# Nanobody variants against a molybdopterin dinucleotide-binding domain-containing protein

The target is a molybdopterin dinucleotide-binding domain-containing protein.

Target sequence: MEMLANTVRMVDHDQAKELAFGDNTSLKENLAIGLMNPTDFKKLNLFQDSNIKLTNNFGMVIIKAKQDDNIPLGIINIPLSIWANQITGIENNELIYKNIRVEVEATKAAVLDFEDLLKSIRD

Starting nanobody (VHH), numbered sequentially along the chain: QLQLVESGGGLVQAGGSLRLSCTASGSTIWMGWFRQGPGKEREFVASITVADGGTYYADSVKGRFTISRDNAKNTLYLQMNSLKSEDTAVYYCAAISKGPSGTQSLHWGKGTRVTVSS

Here is the predicted structure of the unmutated complex.
């Protein structure tokens, strides 16, 4: 299903300040998430704790899907992080991190921990 | 190839402070600090996402270390306060670059040594 991704500062206000607290598990739990309208969530046949795969011409990432009534149809909001950066890109020497086209599908694949995600990036 | 040059390491007494710097030769989307202590694996310390300046810290350094970046100078900083002997390590700057086709590369600096004496 094609969606528009926005990378935003929308996680817990205290965690969005200059000091984010947590270990690898807490970082993943708070940042490797995508918020979407319940209607789109149902359209993908998702259930609680379902993972989704986002793919575009910039890359691919697996995150946890969460429902949020305030998200418009066809939109997925993702906290700015190394996970979200996998689907961001550069066009005309500018970073593209808002209104990003992504193909979204349900997956049973796990969300990578922070350190494993770093290891997946080539030198 | 993106070049990363660290500086600011040295010998410091426990409870003291140091400021590390890392200058990048080109554009980045993410920068961070890692460290490797004697006989230990390299571990994450802190990172910053360049787009919004979002910061993240390992539990062991929260409240003591502050990461920041000067966009105009392409320079990453780590302010280290209340240093402990367990903070003794070689500190590495890391950065991710991303090309127009979405190709990512992870780059490492040579490291700067921090020794905390008790």

All structures and binding effects described here are computed predictions, not measurements.

## P100→A

Binder P100, which only grazes target F58 and I90, becomes alanine. The P100→A variant should bind about as well as the starting design, which is retained. A100 keeps a marginal contact with target I90, and binder D52 gains packing against target R9. The rigid proline ring appears to contribute little here.

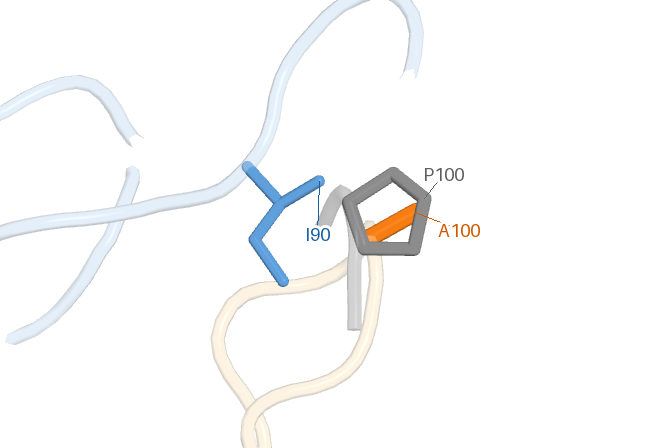
P100→A near target I90, with the old side chain in gray, the new one in orange and the target in blue. These views use one predicted model apiece and draw its polar contacts as dashes; some don't hold up in repeat predictions, and the text doesn't count them.

## I96→W + P100→F

Binder I96, which rests against target I82 and I121, becomes tryptophan, and the peripheral P100 becomes phenylalanine. The binder with both mutations should bind far less avidly than the starting design. No reliable bound structure is obtained. Tryptophan may be too large for the space between the target isoleucines, but the effects of the two mutations cannot be separated.

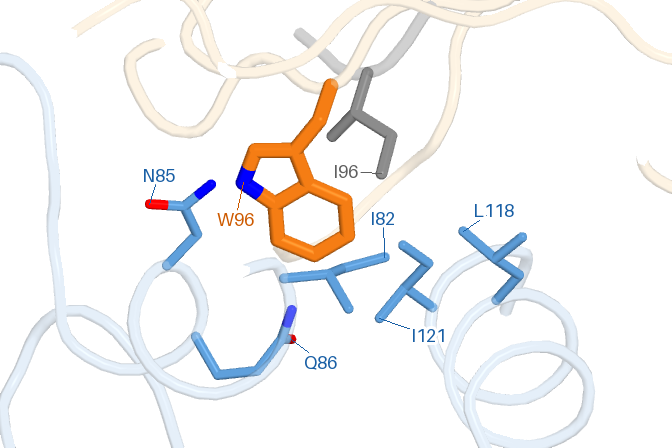
I96→W with target I82, N85, Q86, L118 and I121.

## G54→S

Serine replaces binder G54, which lightly brushes target R9. The prediction for G54→S is improved binding relative to the starting design, and this variant becomes the best design so far. S54 has the same faint contact with target R9, so the contacts do not explain the gain. One possibility is that serine, being less flexible than glycine, steadies the loop.

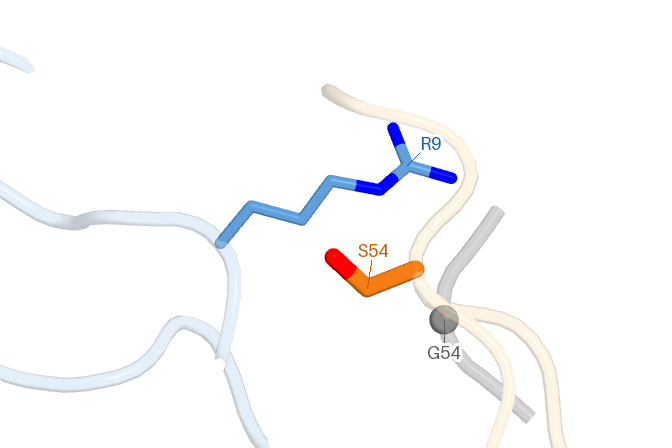
G54→S beside target R9.

## Q104→F

Binder Q104 hydrogen-bonds to target Q86 and lies against target I121; here it becomes phenylalanine. Against the best design so far, Q104→F is predicted to give a much poorer binder. The complex cannot be modelled with confidence, so the new contacts are unknown. A phenyl ring cannot replace the hydrogen bonding of an amide, and its bulk may also fit badly beside the polar target Q86.

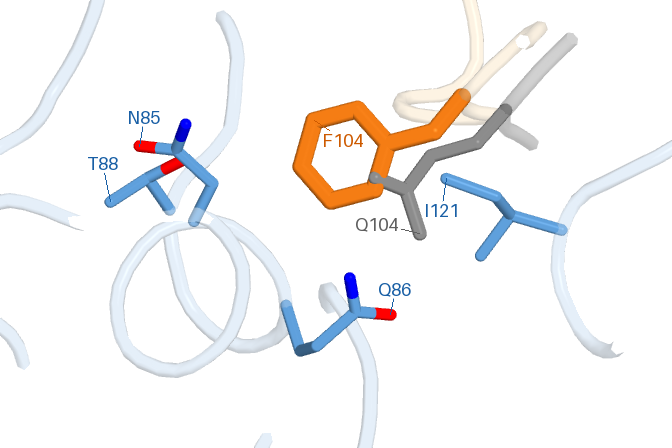
Q104→F with target N85, Q86, T88 and I121.

## D52→G + T55→S

Binder D52, which has a backbone hydrogen bond to target R9 and packs against target L80, becomes glycine. Binder T55, in marginal contact with target E18 and L19, becomes serine. This variant should bind more tightly than the best design so far, and both mutations are carried forward with G54→S.

G52 only skims target R9 and L80 in this model, as S55 does target L19. Elsewhere, binder W30 gains packing with target I82, and binder T49 with target S81. Smaller residues may let the neighboring surface settle closer, although neither mutation can be credited alone.

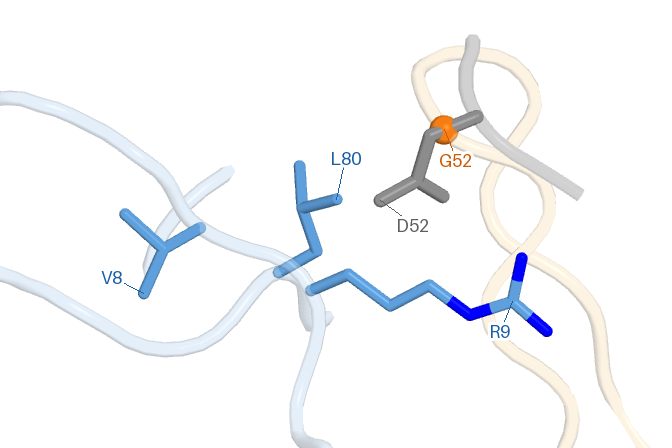
D52→G with target V8, R9 and L80.

## A51→V + L106→G

Binder A51, which sits against target Y97, becomes valine. Binder L106, which contacts target L118 and I121 and shares a main-chain hydrogen bond with target R122, becomes glycine. The nanobody with this pair is expected to bind much less avidly than the best design so far. Its placement on the target is uncertain. Removing the leucine side chain plausibly costs hydrophobic packing, but crowding by valine could also contribute.

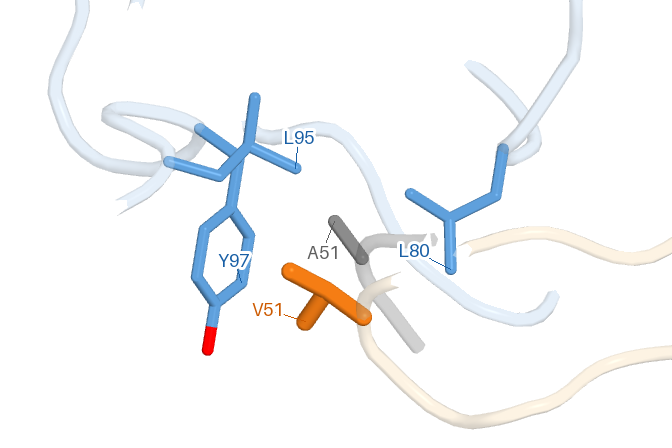
A51→V with target L80, L95 and Y97.

## S54→Y

Binder S54, now packed against target L80, becomes tyrosine. The prediction for S54→Y is weakened binding relative to the best design so far, so serine stays. Y54 packs against both target R9 and L80, showing that added contact need not help. The large ring may be awkward to accommodate in this loop.

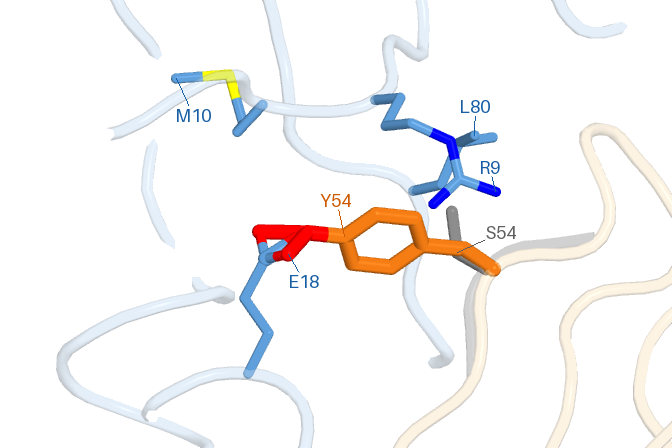
S54→Y with target R9, M10, E18 and L80.

## Y56→F

Binder Y56 nestles against target F21, L27 and L31 and hydrogen-bonds to the backbone of target L80; phenylalanine removes its hydroxyl. Against the best design so far, Y56→F is predicted to leave binding about unchanged, and it is not adopted. F56 retains only the packing with target L31. The hydrogen bond may bring little net benefit, since burying a hydroxyl also means stripping it of water.

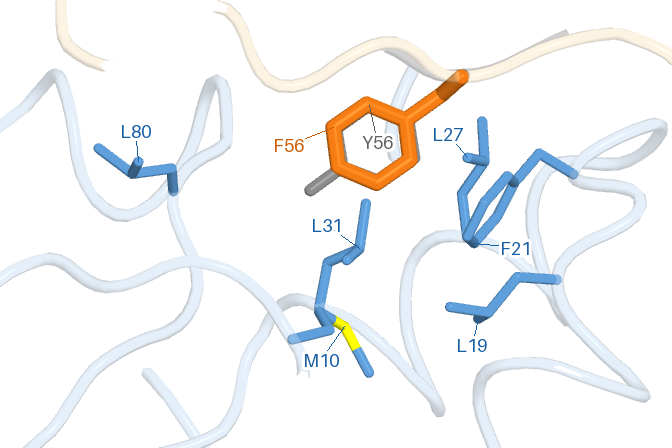
Y56→F with target F21, L27, L31 and L80 among the surrounding residues.

## G99→T

Binder G99, which has no persistent contact with the target, becomes threonine. The G99→T variant should bind more tightly than the best design so far, and the mutation is carried forward. T99 makes no lasting contact either, although binder Y56 gains packing with target L19. The benefit is probably indirect, perhaps because a β-branched residue restricts the loop that carries binder K98.

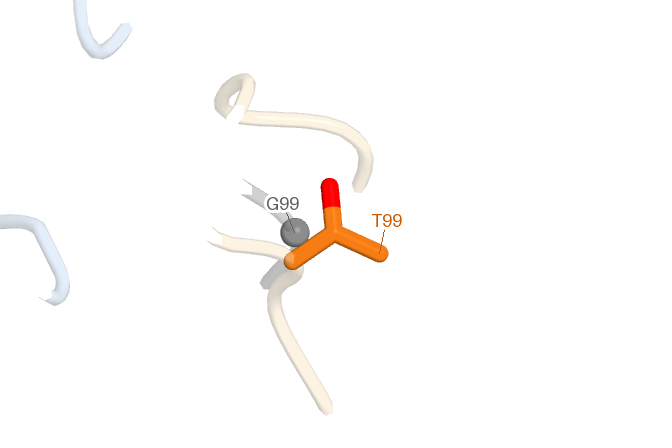
G99→T, with no target residue close enough to be drawn.

## S105→G

Glycine replaces binder S105, which only brushes target I121 and R122. The binder with S105→G should bind far less avidly than the best design so far. G105 keeps both faint contacts, but binder F44, V50 and D59 lose their packing with target L27, L95 and G22, respectively. Extra flexibility between binder Q104 and L106 may disturb how the whole nanobody sits.

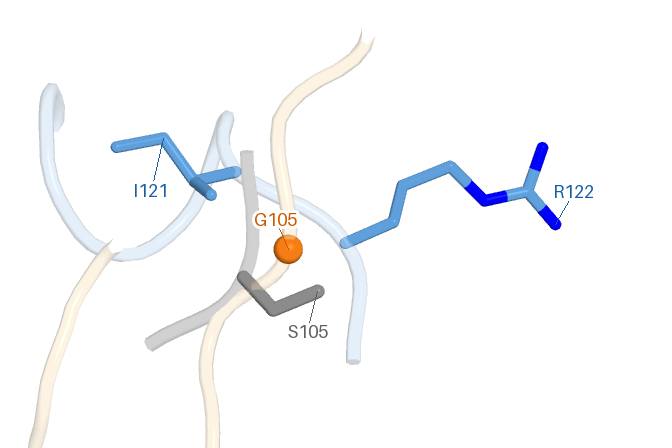
S105→G beside target I121 and R122.

## S54→R

Binder S54, resting against target L80, becomes arginine. Predicted binding for S54→R is weakened relative to the best design so far. R54 packs against target R9 and L80 but brings its positive charge close to that of R9, and binder K98 loses packing with target F58. Repulsion probably contributes, though the similar result with neutral tyrosine suggests that size matters too.

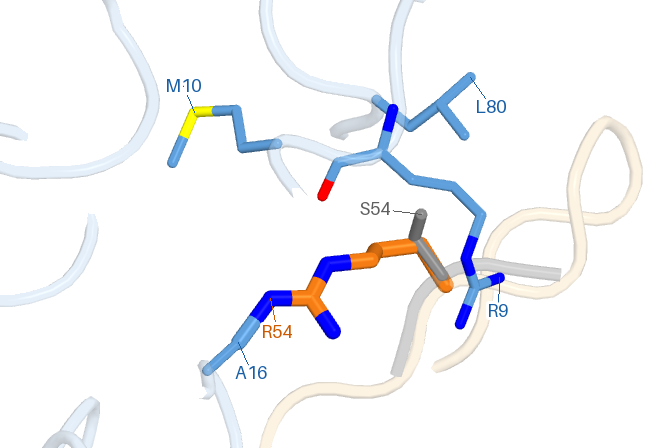
S54→R with target R9, M10, A16 and L80.

## T49→M

Binder T49, which lies against target L80 and S81, becomes methionine. Against the best design so far, T49→M is predicted to make a poorer binder. M49 keeps both contacts, while binder Y56 gains packing with target L27 and binder P100 with target I90. However, binder V50 loses its packing with target L95, and target L19 loses both its packing with binder Y56 and its main-chain hydrogen bond with binder Y57. The longer side chain may shift the neighboring strand.

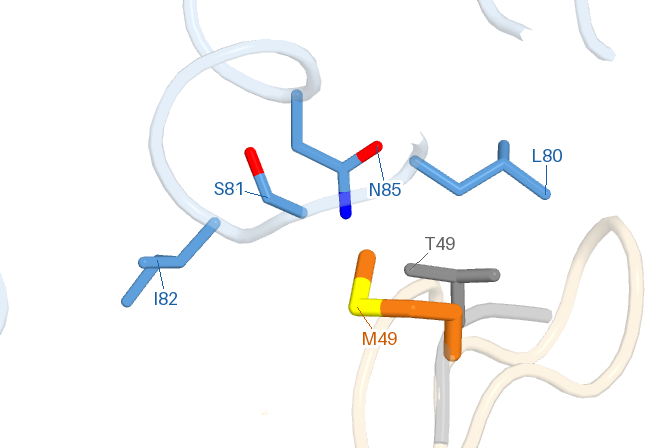
T49→M with target L80, S81, I82 and N85.

## A51→M

Methionine replaces binder A51, which is tucked against target L95 and Y97. The A51→M variant should bind less tightly than the best design so far. M51 touches the same pair, but binder V50 and D59 lose packing with target L95 and G22, respectively. The main-chain bond between binder Y57 and target L19 also disappears. Although this patch is hydrophobic, it seems to have room for only a small side chain.

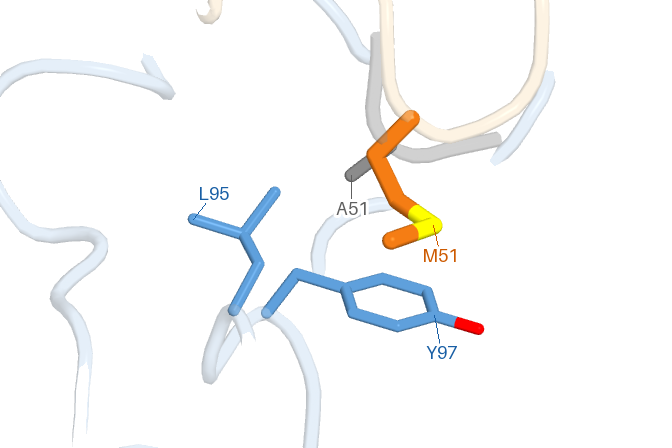
A51→M beside target L95 and Y97.

## K98→R

Binder K98 hydrogen-bonds to the backbone of target F58, N85, Q86 and T88 and also packs against F58; here it becomes arginine. The nanobody with K98→R is expected to bind much less avidly than the best design so far.

R98 keeps the bonds to target N85 and T88 only, and packs instead against target G89 and I90. Binder W30, V50 and Y56 lose packing with target I82, L95 and L19, respectively. The compact ammonium group of lysine probably fits a cluster of backbone carbonyls at the end of a target helix. The broad, flat guanidinium group has the same charge but apparently cannot match that geometry.

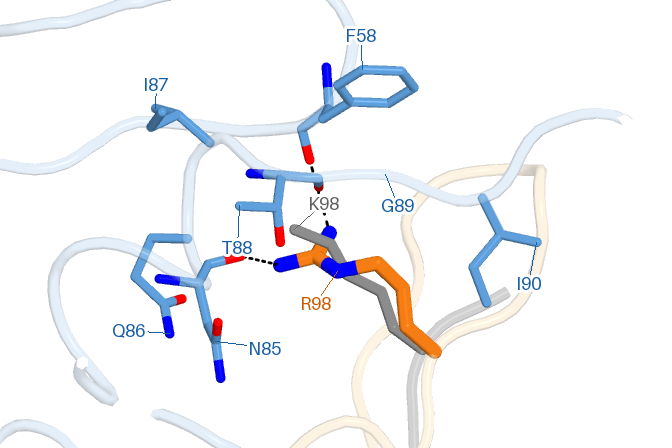
K98→R with target F58 and the stretch from N85 to I90.

## T49→S

Binder T49, in contact with target L80 and S81, loses a methyl group to become serine. The prediction for T49→S is greatly weakened binding relative to the best design so far. S49 hardly reaches either residue. Binder I29 gains packing with target L95 and binder K98 with target T88, while binder F44 loses it with target L27 and binder V50 with target L95. Together with the methionine result, this suggests a space closely matched to threonine.

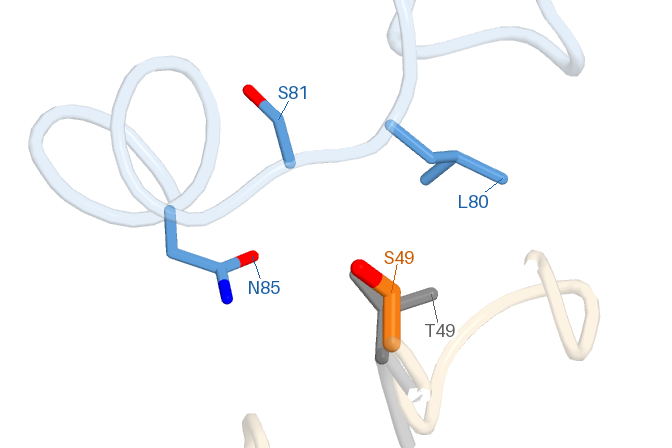
T49→S with target L80, S81 and N85.

## I96→M

Binder I96, packed against target I82 and I121, becomes methionine. Against the best design so far, I96→M is predicted to yield a far poorer binder. M96 keeps only the contact with target I121. Binder Y56 also loses packing with target L19, and binder Y57 loses its main-chain bonds with target L19 and F21. The branched shape of isoleucine seems to bridge the two target residues in a way that hydrophobicity alone does not ensure.

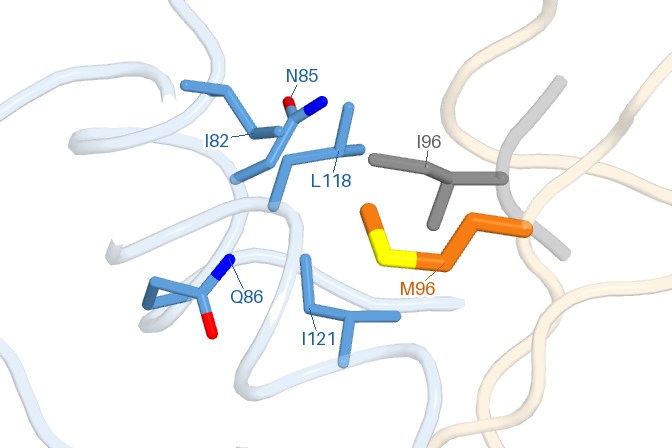
I96→M with target I82, N85, Q86, L118 and I121.

## I29→L

Leucine replaces binder I29, which leans on target N85. The I29→L variant should bind about as well as the best design so far, and isoleucine is kept. L29 packs against target I90 instead, and binder K98 loses packing with target F58. The position appears able to trade one contact for another at little cost.

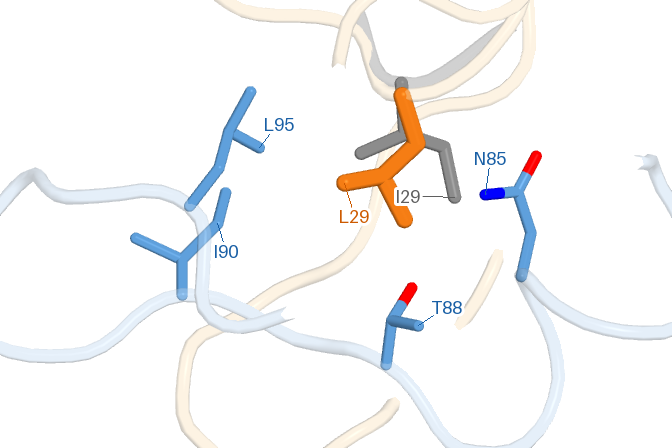
I29→L with target N85, T88, I90 and L95.

## D52→G + G54→S + T55→S + G99→T

The best design overall carries these four mutations. It is predicted to bind far better than the starting design, and its interface is modelled with confidence.

Final sequence: QLQLVESGGGLVQAGGSLRLSCTASGSTIWMGWFRQGPGKEREFVASITVAGGSSYYADSVKGRFTISRDNAKNTLYLQMNSLKSEDTAVYYCAAISKTPSGTQSLHWGKGTRVTVSS

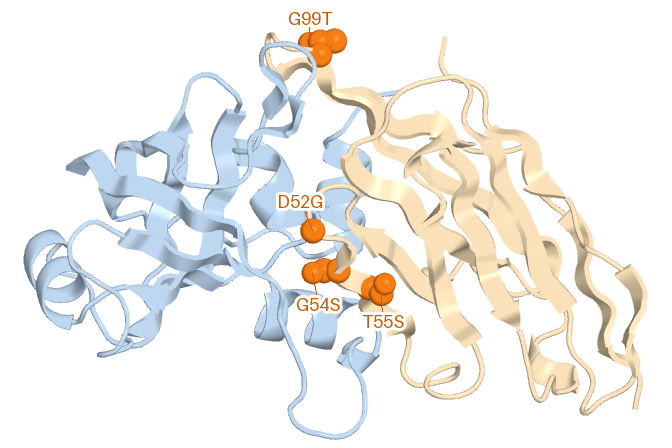
The final complex, with the target in pale blue, the binder in pale orange and the side chains that differ from the start as orange spheres.

## What the predictions favor against this target

The predictions favor close hydrophobic coverage of target I82, F114, L118 and I121, supplied by binder W30, F34, F44, I96 and L106. Of these binder positions, only 96 is varied alone, and it strongly prefers isoleucine to methionine. The favored polar anchors are lysine at binder position 98, bonded to the target backbone around N85 to T88, and glutamine at 104, bonded to target Q86.

Main-chain hydrogen bonds extend the modelled interface: binder Y57 pairs with target L19 and F21, binder D59 with target F21, and binder G52 and G53 with target R9. Along this stretch of the binder, the predictions favor threonine at 49, alanine at 51, serine at 54, and glycine at 52 together with serine at 55. Binder T99 and S105 are both preferred to glycine despite making little or no contact, possibly because they limit backbone motion. Leucine at 29, phenylalanine at 56 and alanine at 100 are each tolerated.

The predictions disfavor long or bulky side chains at binder positions 49, 51 and 54, trimming 49 to serine, phenylalanine at 104, and probably a positive charge beside target R9. Even conservative swaps such as K98→R and I96→M carry large predicted costs, so side-chain shape appears to matter alongside charge and hydrophobicity.